Designing a minibinder for a pyrroline-5-carboxylate reductase family protein

The target is a pyrroline-5-carboxylate reductase family protein from Neisseriaceae, possibly just one domain of it.

Target sequence: TPGKIGLGVSGMYAEAEVSETDRRIADRIMKSVGLTVWLEVEAQMHSITGISGSGPAYVFYLLDALQNAAIRQGFDMAEARALSLATFKGAVALAEQTGEDFEKLQKNVTSKGGTTHEAVEAFRRHRVAEAISEGVCACVCRSQEMERQYQ

Starting 63-residue minibinder: GMIYINFTLSEEKEELKKLIEKFRDNKSKGLPIRISFPNGDELLVLIANGETYVREKDKDDSQ

Backbone model:
């Protein structure tokens, strides 16, 4: 598979009468262009939209925030961009390589009373995790509204 | 029965269409697939008798 199309995500739902053979055919096609996720309930198709359909935008939002934070710390634009990209790339690669829970990975790099601990506590006070969850829910809700409007 | 697919990369619709049009499988008696994109576009796919047929459908009123 050429280029960037291999970075896609396919949420897949089959009606009950679809054979195992046909499911494998569809899976083979879509695996050639990225991750496939099979869903038991059709309604979960909106949920996958909220995670992987709009997810790149969420990542770009966070990268921009980290880049701007680096600029405020005195790094120039090129340095801030490179540091932000390398940090996300390295963290994602480590998570994939080890298979460890994200919370455990976070704890592994966080010492009590350390610099990382202070940052995470600030994120907790500002309810960052809840804001992400609320953003995903808003996306899912909008996806469901659009389906109803076009039925 | 149909398989429904949500594919995350609207900007890759044309490349995906080309990849699917070249796909061949002769074990299916008839497999309809609907692929939906975040921008509302769709690809309607039928795989049958060793052939693959793909038709575009978008949100603009072409359909």
């Amino acid at each position: 598979t050429p280029g960037k199309i291999g970075l896609g995500v396919s949420g897949m739902y089959a009606e009950a009468e679809v054979s195992e053979t046909d499911r494998r055919i569809a899976d083979r096609i879509m695996k050639s262009v990225g991750l496939t996720v099979w869903l038991e309930v059709e309604a979960q198709m909106h949920s996958i939209t909220g995670i992987s359909g709009s997810g790149p935008a969420y990542v770009f939002y966070l990268l921009d925030a980290l880049q701007n934070a680096a600029i405020r710390q005195g790094f120039d634009m090129a340095e801030a961009r490179a540091l932000s990209l390398a940090t996300f790339k390295g963290a994602v690669a480590l998570a994939e390589q080890t298979g460890e829970d994200f919370e455990k990975l976070q704890k592994n790099v966080t010492s009590k009373g350390g610099t990382t601990h202070e940052a995470v506590e600030a994120f907790r006070r500002h309810r960052v995790a809840e804001a992400i969850s609320e953003g995903v829910c808003a996306c899912v809700c909008r996806s469901q509204e659009m389906e109803r409007q076009y039925q | 029965g149909m398989i429904y697919i949500n594919f995350t990369l609207s900007e890759e619709k044309e490349e995906l269409k080309k990849l699917i049009e070249k796909f061949r499988d002769n074990k299916s008696k008839g497999l309809p697939i609907r692929i939906s994109f975040p921008n509302g576009d769709e690809l309607l796919v039928l795989i049958a008798n060793g052939e693959t047929y793909v038709r575009e459908k978008d949100k603009d009123d072409s359909q």

The site includes a target strand running from G8 to A14, a helix bearing D22, I25, I29, M30 and V33, and a helical stretch from E42 to P56. The binder's first strand pairs with the target strand through backbone hydrogen bonds. All structures and binding effects here are computational predictions, with no experimental measurements behind them.

Every mutation is in the binder. Each mutant is made from, and compared with, the working design, meaning the best so far.

Q: What does K59Y do?

A: Predicted affinity is about the same, so K59 stays. The loop lysine has no steady target contact, while tyrosine hydrogen-bonds to target Y150. That bond, away from the main site, appears to add little.

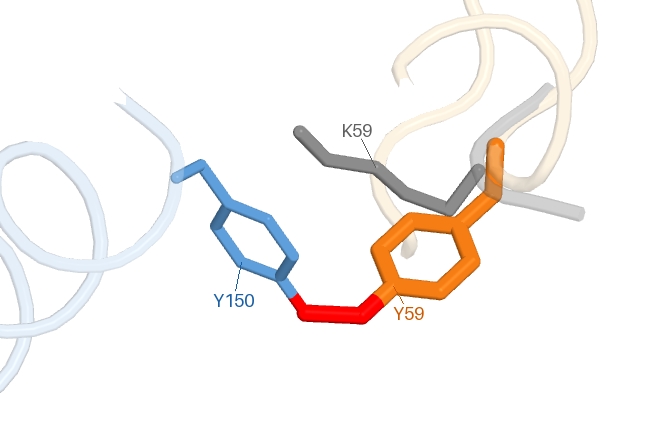
K59Y near target Y150, with the old side chain gray, the new one orange and target residues blue, as in all close-ups. Dashes in these pictures mark polar contacts in a single prediction; the text counts only contacts that most of the models share.

Q: How do G1P, M2E and E12Q fare together?

A: The mutant performs comparably in silico and is not kept. Proline rests against target E17 and V18, which glycine only grazes. Position 2 keeps its hydrogen bonds to target E15, as these use the binder's backbone. Binder residues 12 and 15 both lose contact with target I5.

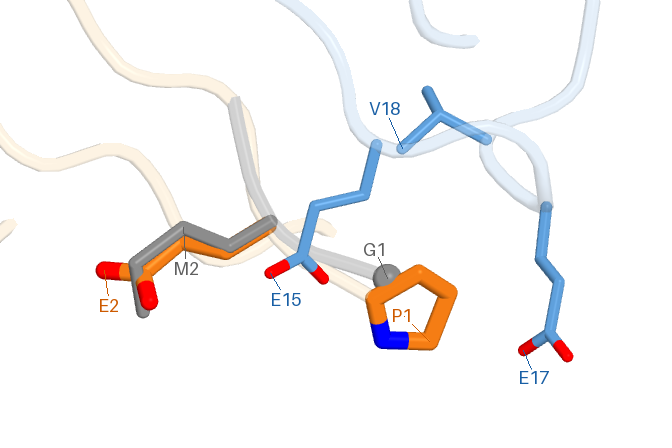
M2E and G1P beside target E15, E17 and V18.

Q: What happens with T8N?

A: Predicted affinity is higher, and this becomes the working design. In the loop after the first strand, threonine hydrogen-bonds to the backbone of target V9 and lies against V9, S52 and G53. Asparagine gives up G53 but keeps the rest and adds a hydrogen bond to the S52 backbone. Its unbranched beta carbon and longer polar reach may suit this spot.

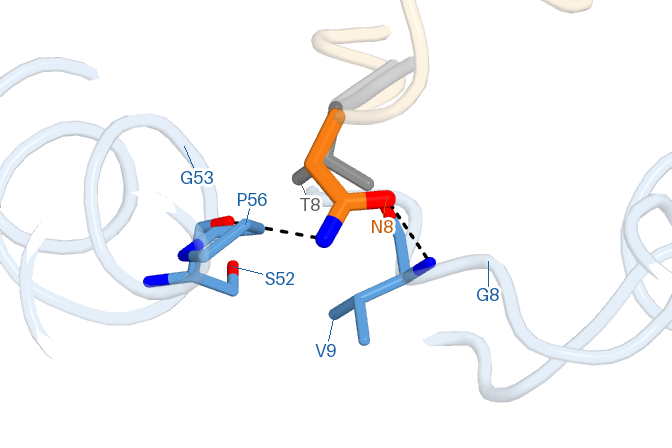
T8N among target V9, S52 and G53.

Q: What follows from combining Y4W, F7L and Q63N?

A: The mutant is predicted to bind more weakly and is dropped. Tryptophan keeps the strand pairing with target Y13 but loses tyrosine's hydrogen bond and packing with target E15. Leucine meets target G8, M30 and V33 as phenylalanine does, and position 63 has no steady contact either way. The lost E15 interaction may matter, but no mutation is isolated.

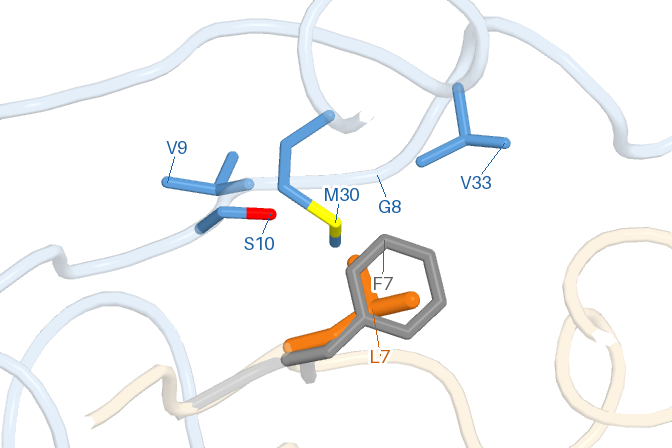
F7L against target G8, M30 and V33.

Q: How does N8F compare?

A: It is predicted to bind about as tightly, and N8 remains. Phenylalanine cannot make asparagine's side-chain hydrogen bonds, but it keeps target V9 and S52 and spreads over I48, T49 and G53. The wider packing plausibly offsets the lost bonds.

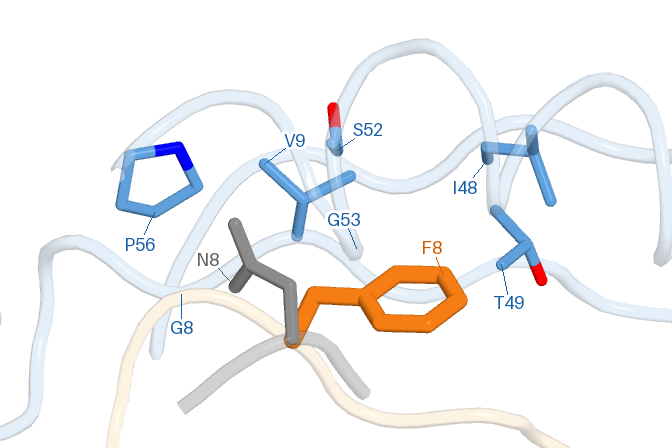
N8F near target V9, I48, T49, S52 and G53.

Q: What is the effect of F7Y?

A: Predicted affinity is essentially unchanged, so F7 stays. Both rings lie against target G8, M30 and V33. Tyrosine adds a hydrogen bond to the V33 backbone, perhaps repaying only the cost of taking its hydroxyl out of water.

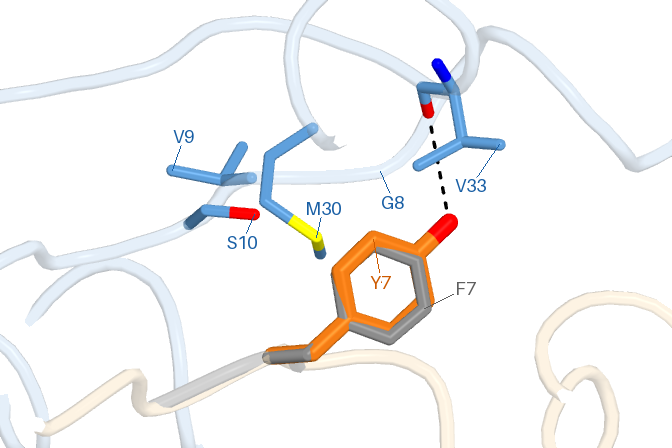
F7Y beside target G8, M30 and V33.

Q: What comes of L9A, E15H and I35L?

A: The trio underperforms in silico and is set aside. Alanine loses leucine's contact with target G8. Histidine, on the binder's helix, meets target K4 where glutamate only brushed target I5, and L35 sits more firmly against target M30. Binder I20 also loses target I29. Shrinking residue 9 may contribute, though the effects cannot be separated.

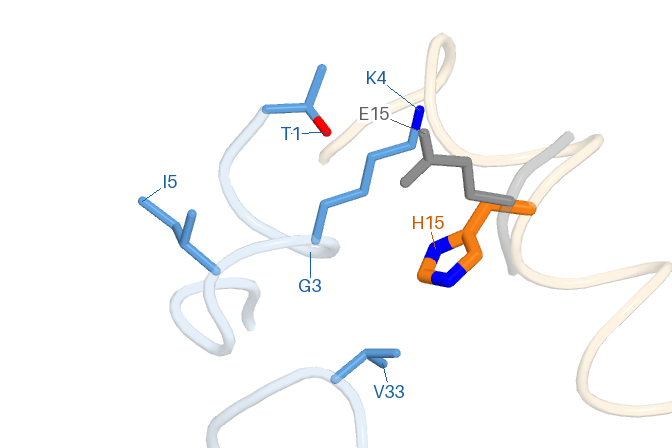
E15H near target K4 and I5.

Q: What do Y4R, N6H and I20L do together?

A: This mutant is predicted to bind more tightly, and all three mutations enter the working design. Tyrosine hydrogen-bonds to target E15, whereas arginine forms salt bridges with both E15 and E42. Histidine trades asparagine's contacts with target M45 and T49 for packing against I48. Residue 20 stays on target I29, and the strand pairing holds. A positive charge between acidic side chains is an appealing explanation, but the gain belongs to the set.

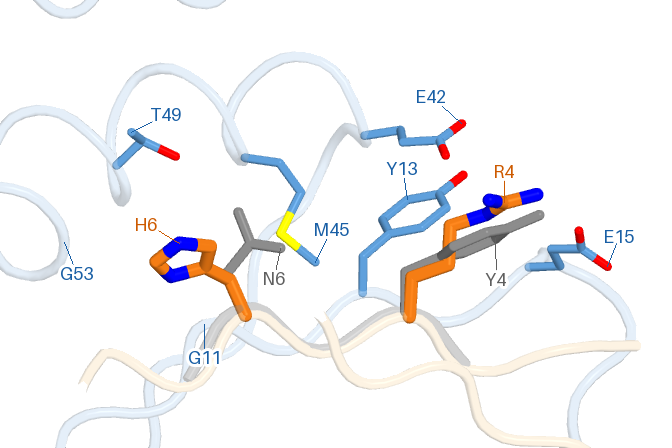
Y4R and N6H near target Y13, E15, E42, M45 and T49.

Q: What results from F7V?

A: Predicted affinity is much lower, and F7 is retained. Phenylalanine covers target G8, M30 and V33, while valine only skims V9, S10 and M30. The short side chain probably leaves this hydrophobic patch underfilled.

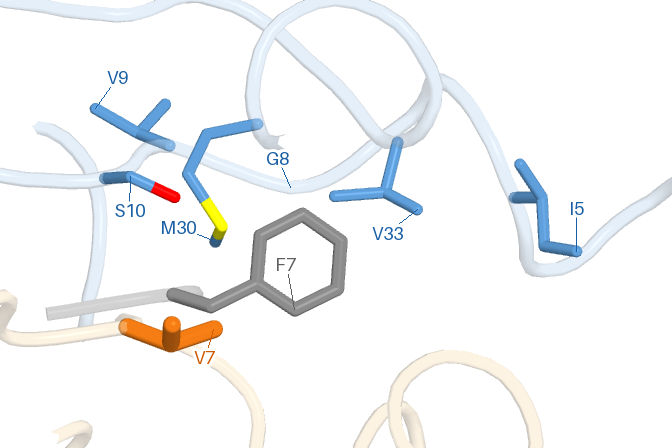
F7V among target G8, V9, S10, M30 and V33.

Q: How does binder I5K fare?

A: It is predicted to bind far more weakly and is discarded. Isoleucine extends from the paired strand onto target M12 and M30. The mutant yields no reliable bound structure, so its contacts are unknown, but burying a charge against methionines is likely to be costly.

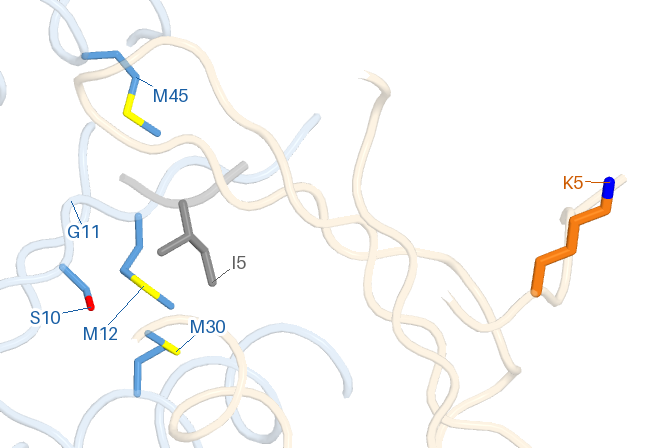
I5K, laid onto the earlier design's pose, near target M12 and M30.

Q: What happens when I3F, F7V and E12Y are combined?

A: The mutant underperforms in silico and is not adopted. F3 keeps isoleucine's partners, target A14, V18 and A26, and adds M12, Y13, R23 and W38. Y12 extends from target I5 to K4, L7, G8 and V33, hydrogen-bonding to the L7 backbone. V7 again makes only glancing contact. The loss is smaller than with F7V alone, so the added rings may partly compensate.

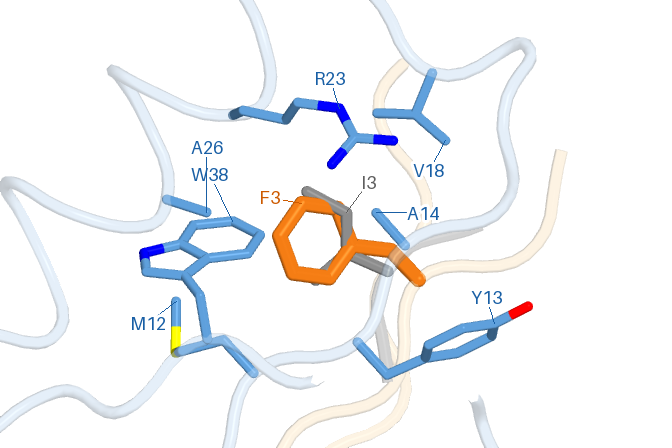
I3F among target M12, A14, V18, A26 and W38.

Q: What does N8I do?

A: Predicted affinity is lower, so N8 stays. Isoleucine keeps the backbone pairing with target V9 and meets I48 and T49, but loses asparagine's side-chain bonds and packing with V9 and S52. Both isoleucine and threonine branch at the beta carbon, which may fit less well here than asparagine or phenylalanine.

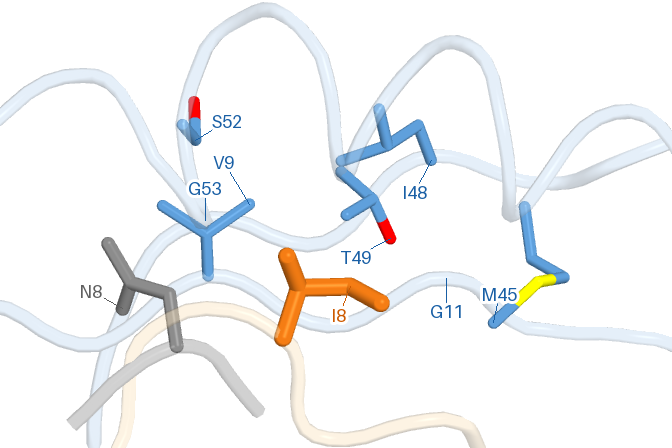
N8I near target V9, I48, T49 and S52.

Q: How does E12A compare?

A: The two are about level in silico, and E12 remains. Alanine still touches target I5 from this loop, suggesting that glutamate's charge and length contribute little.

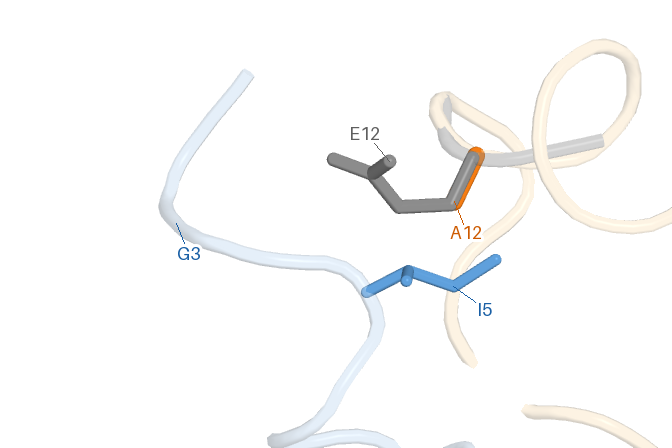
E12A beside target G3 and I5.

Q: What is the outcome of F7W?

A: Predicted affinity holds steady, and the mutation is not kept. Tryptophan retains target G8, M30 and V33 and also reaches I5 and S10, while binder L20 loses target I29. The patch seems to accept a larger ring without rewarding it.

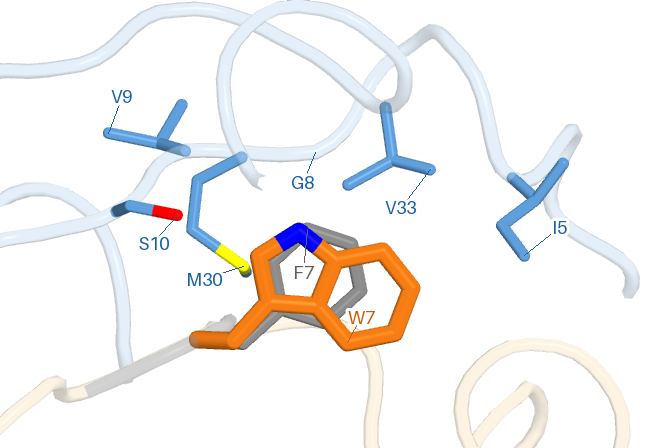
F7W among target I5, G8, S10, M30 and V33.

Q: What follows from D25R?

A: The mutant is predicted to bind about equally well, so D25 stays. Arginine still lies against target I25, but aspartate's salt bridge to target R28 disappears, as does binder F23's contact with R28. The bridge may be worth little because water competes for such charges.

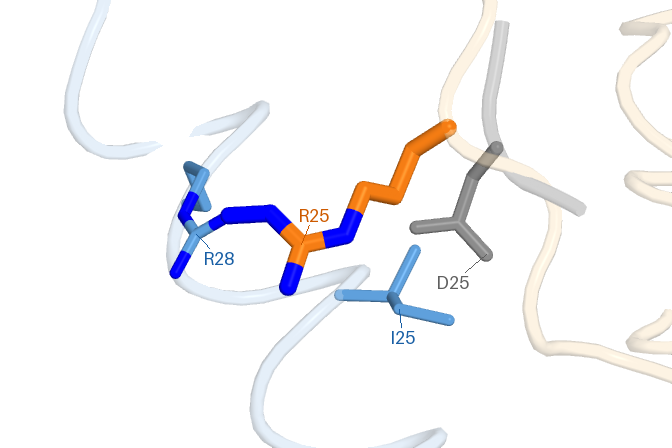
D25R near target I25 and R28.

Q: How do I3W, E12V and L31K perform?

A: They underperform badly in silico and are rejected. Beforehand, I3 contacts target A14, V18 and A26, E12 touches target I5, and L31, on the second strand, meets target D22 and I25. The mutant has no dependable pose. Crowding by tryptophan or loss of leucine's hydrophobic contact could be responsible, but neither is tested alone.

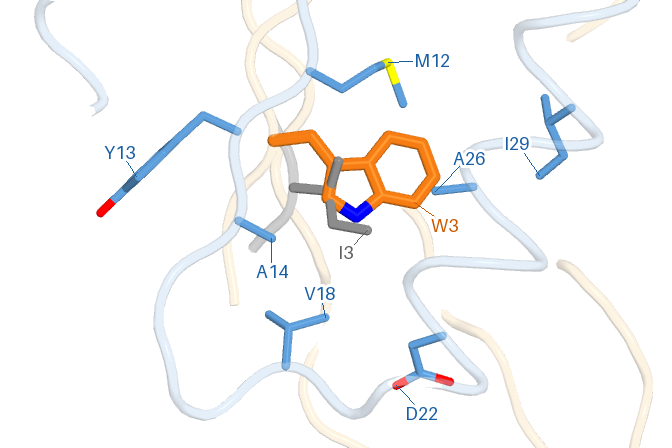
I3W near target A14, V18 and A26.

Q: What do G1S, L9F and L20A do?

A: Predicted affinity is similar, leaving the working design unchanged. Serine, like glycine, only grazes target E15, E17 and V18. Phenylalanine keeps leucine's contact with target G8 and adds P56, while A20 loses target I29. These changes may cancel, or each may matter little.

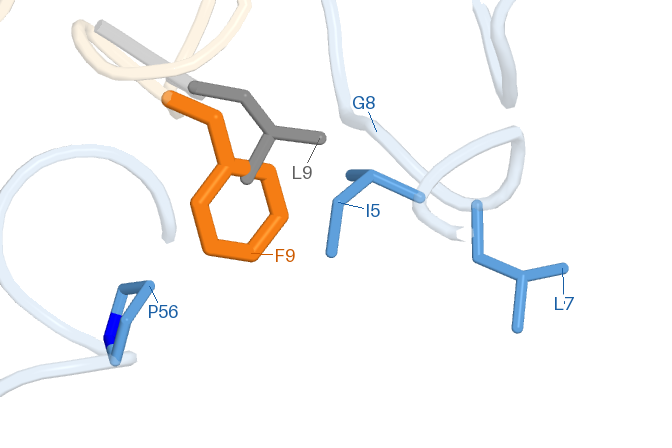
L9F beside target G8 and P56.

Q: What results from D25K, L31I and P38R?

A: The combination is predicted to bind more weakly and is dropped. Lysine loses aspartate's contacts with target I25 and R28. Isoleucine preserves those with target D22 and I25, and arginine keeps proline's contact with target G53 while hydrogen-bonding to S54. Since D25R also breaks the salt bridge without a predicted penalty, the contacts offer no clear cause.

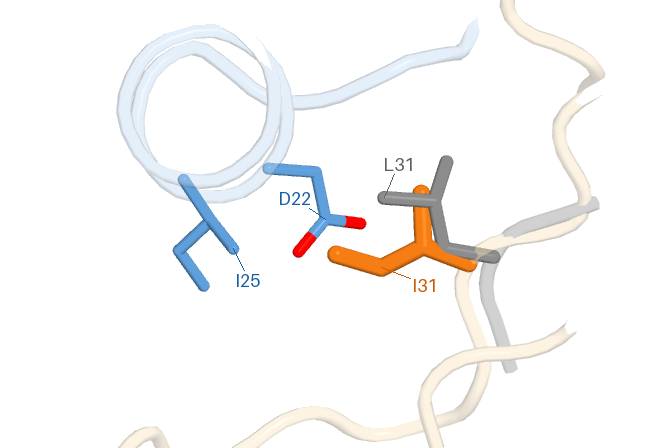
L31I against target D22 and I25.

Q: What is the effect of L9D?

A: Predicted affinity is far lower, so L9 stays. Leucine rests on target G8, whereas aspartate finds no steady partner. Binder H6, E12 and P38 also lose their contacts with target I48, I5 and G53, respectively. Together with the alanine and phenylalanine mutants, this suggests a need for hydrophobic bulk here.

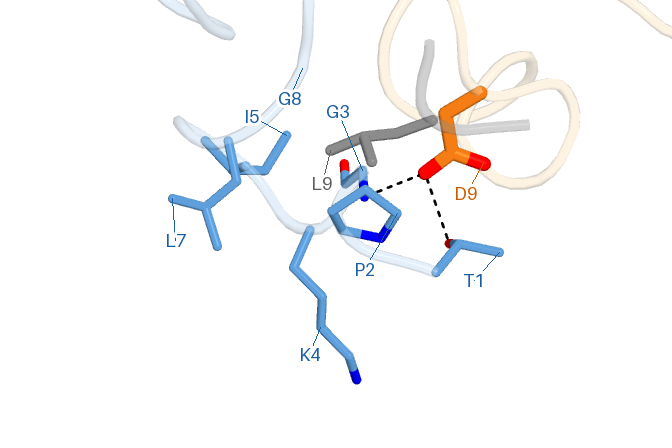
L9D near target I5, L7 and G8.

The best design overall carries Y4R, N6H, T8N and I20L. It far outperforms the starting design in silico, and its interface is predicted with confidence.

Final sequence: GMIRIHFNLSEEKEELKKLLEKFRDNKSKGLPIRISFPNGDELLVLIANGETYVREKDKDDSQ

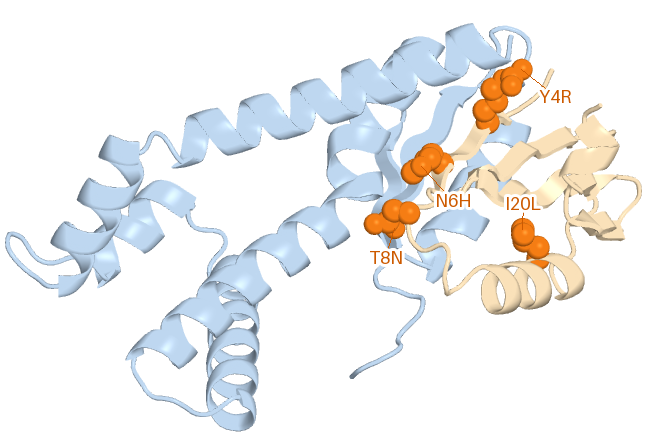
The final complex, with the target pale blue, the binder pale orange and side chains that differ from the start as orange spheres.

Against this target, the predictions favor a binder strand paired with the target backbone from V9 to E15, with hydrophobic side chains facing the helix that bears A26, M30 and V33. Binder position 3 holds isoleucine near target A14 and V18, and position 5 needs a nonpolar residue such as isoleucine against the target methionines. Position 7 favors an aromatic ring, with phenylalanine, tyrosine and tryptophan about equal. Position 9 suits a large hydrophobic residue over target G8.

On the strand's other face, the predictions favor R4 between target E15 and E42 and H6 against I48, though these are supported only as a set with L20. Position 8 does best with asparagine bonding to the target backbone at V9 and S52, or with phenylalanine packing there. Positions 12, 25 and 59 tolerate the single mutations tried. The choices to avoid are lysine at 5, valine at 7, beta-branched residues at 8, aspartate at 9, and the combination of I3W, E12V and L31K.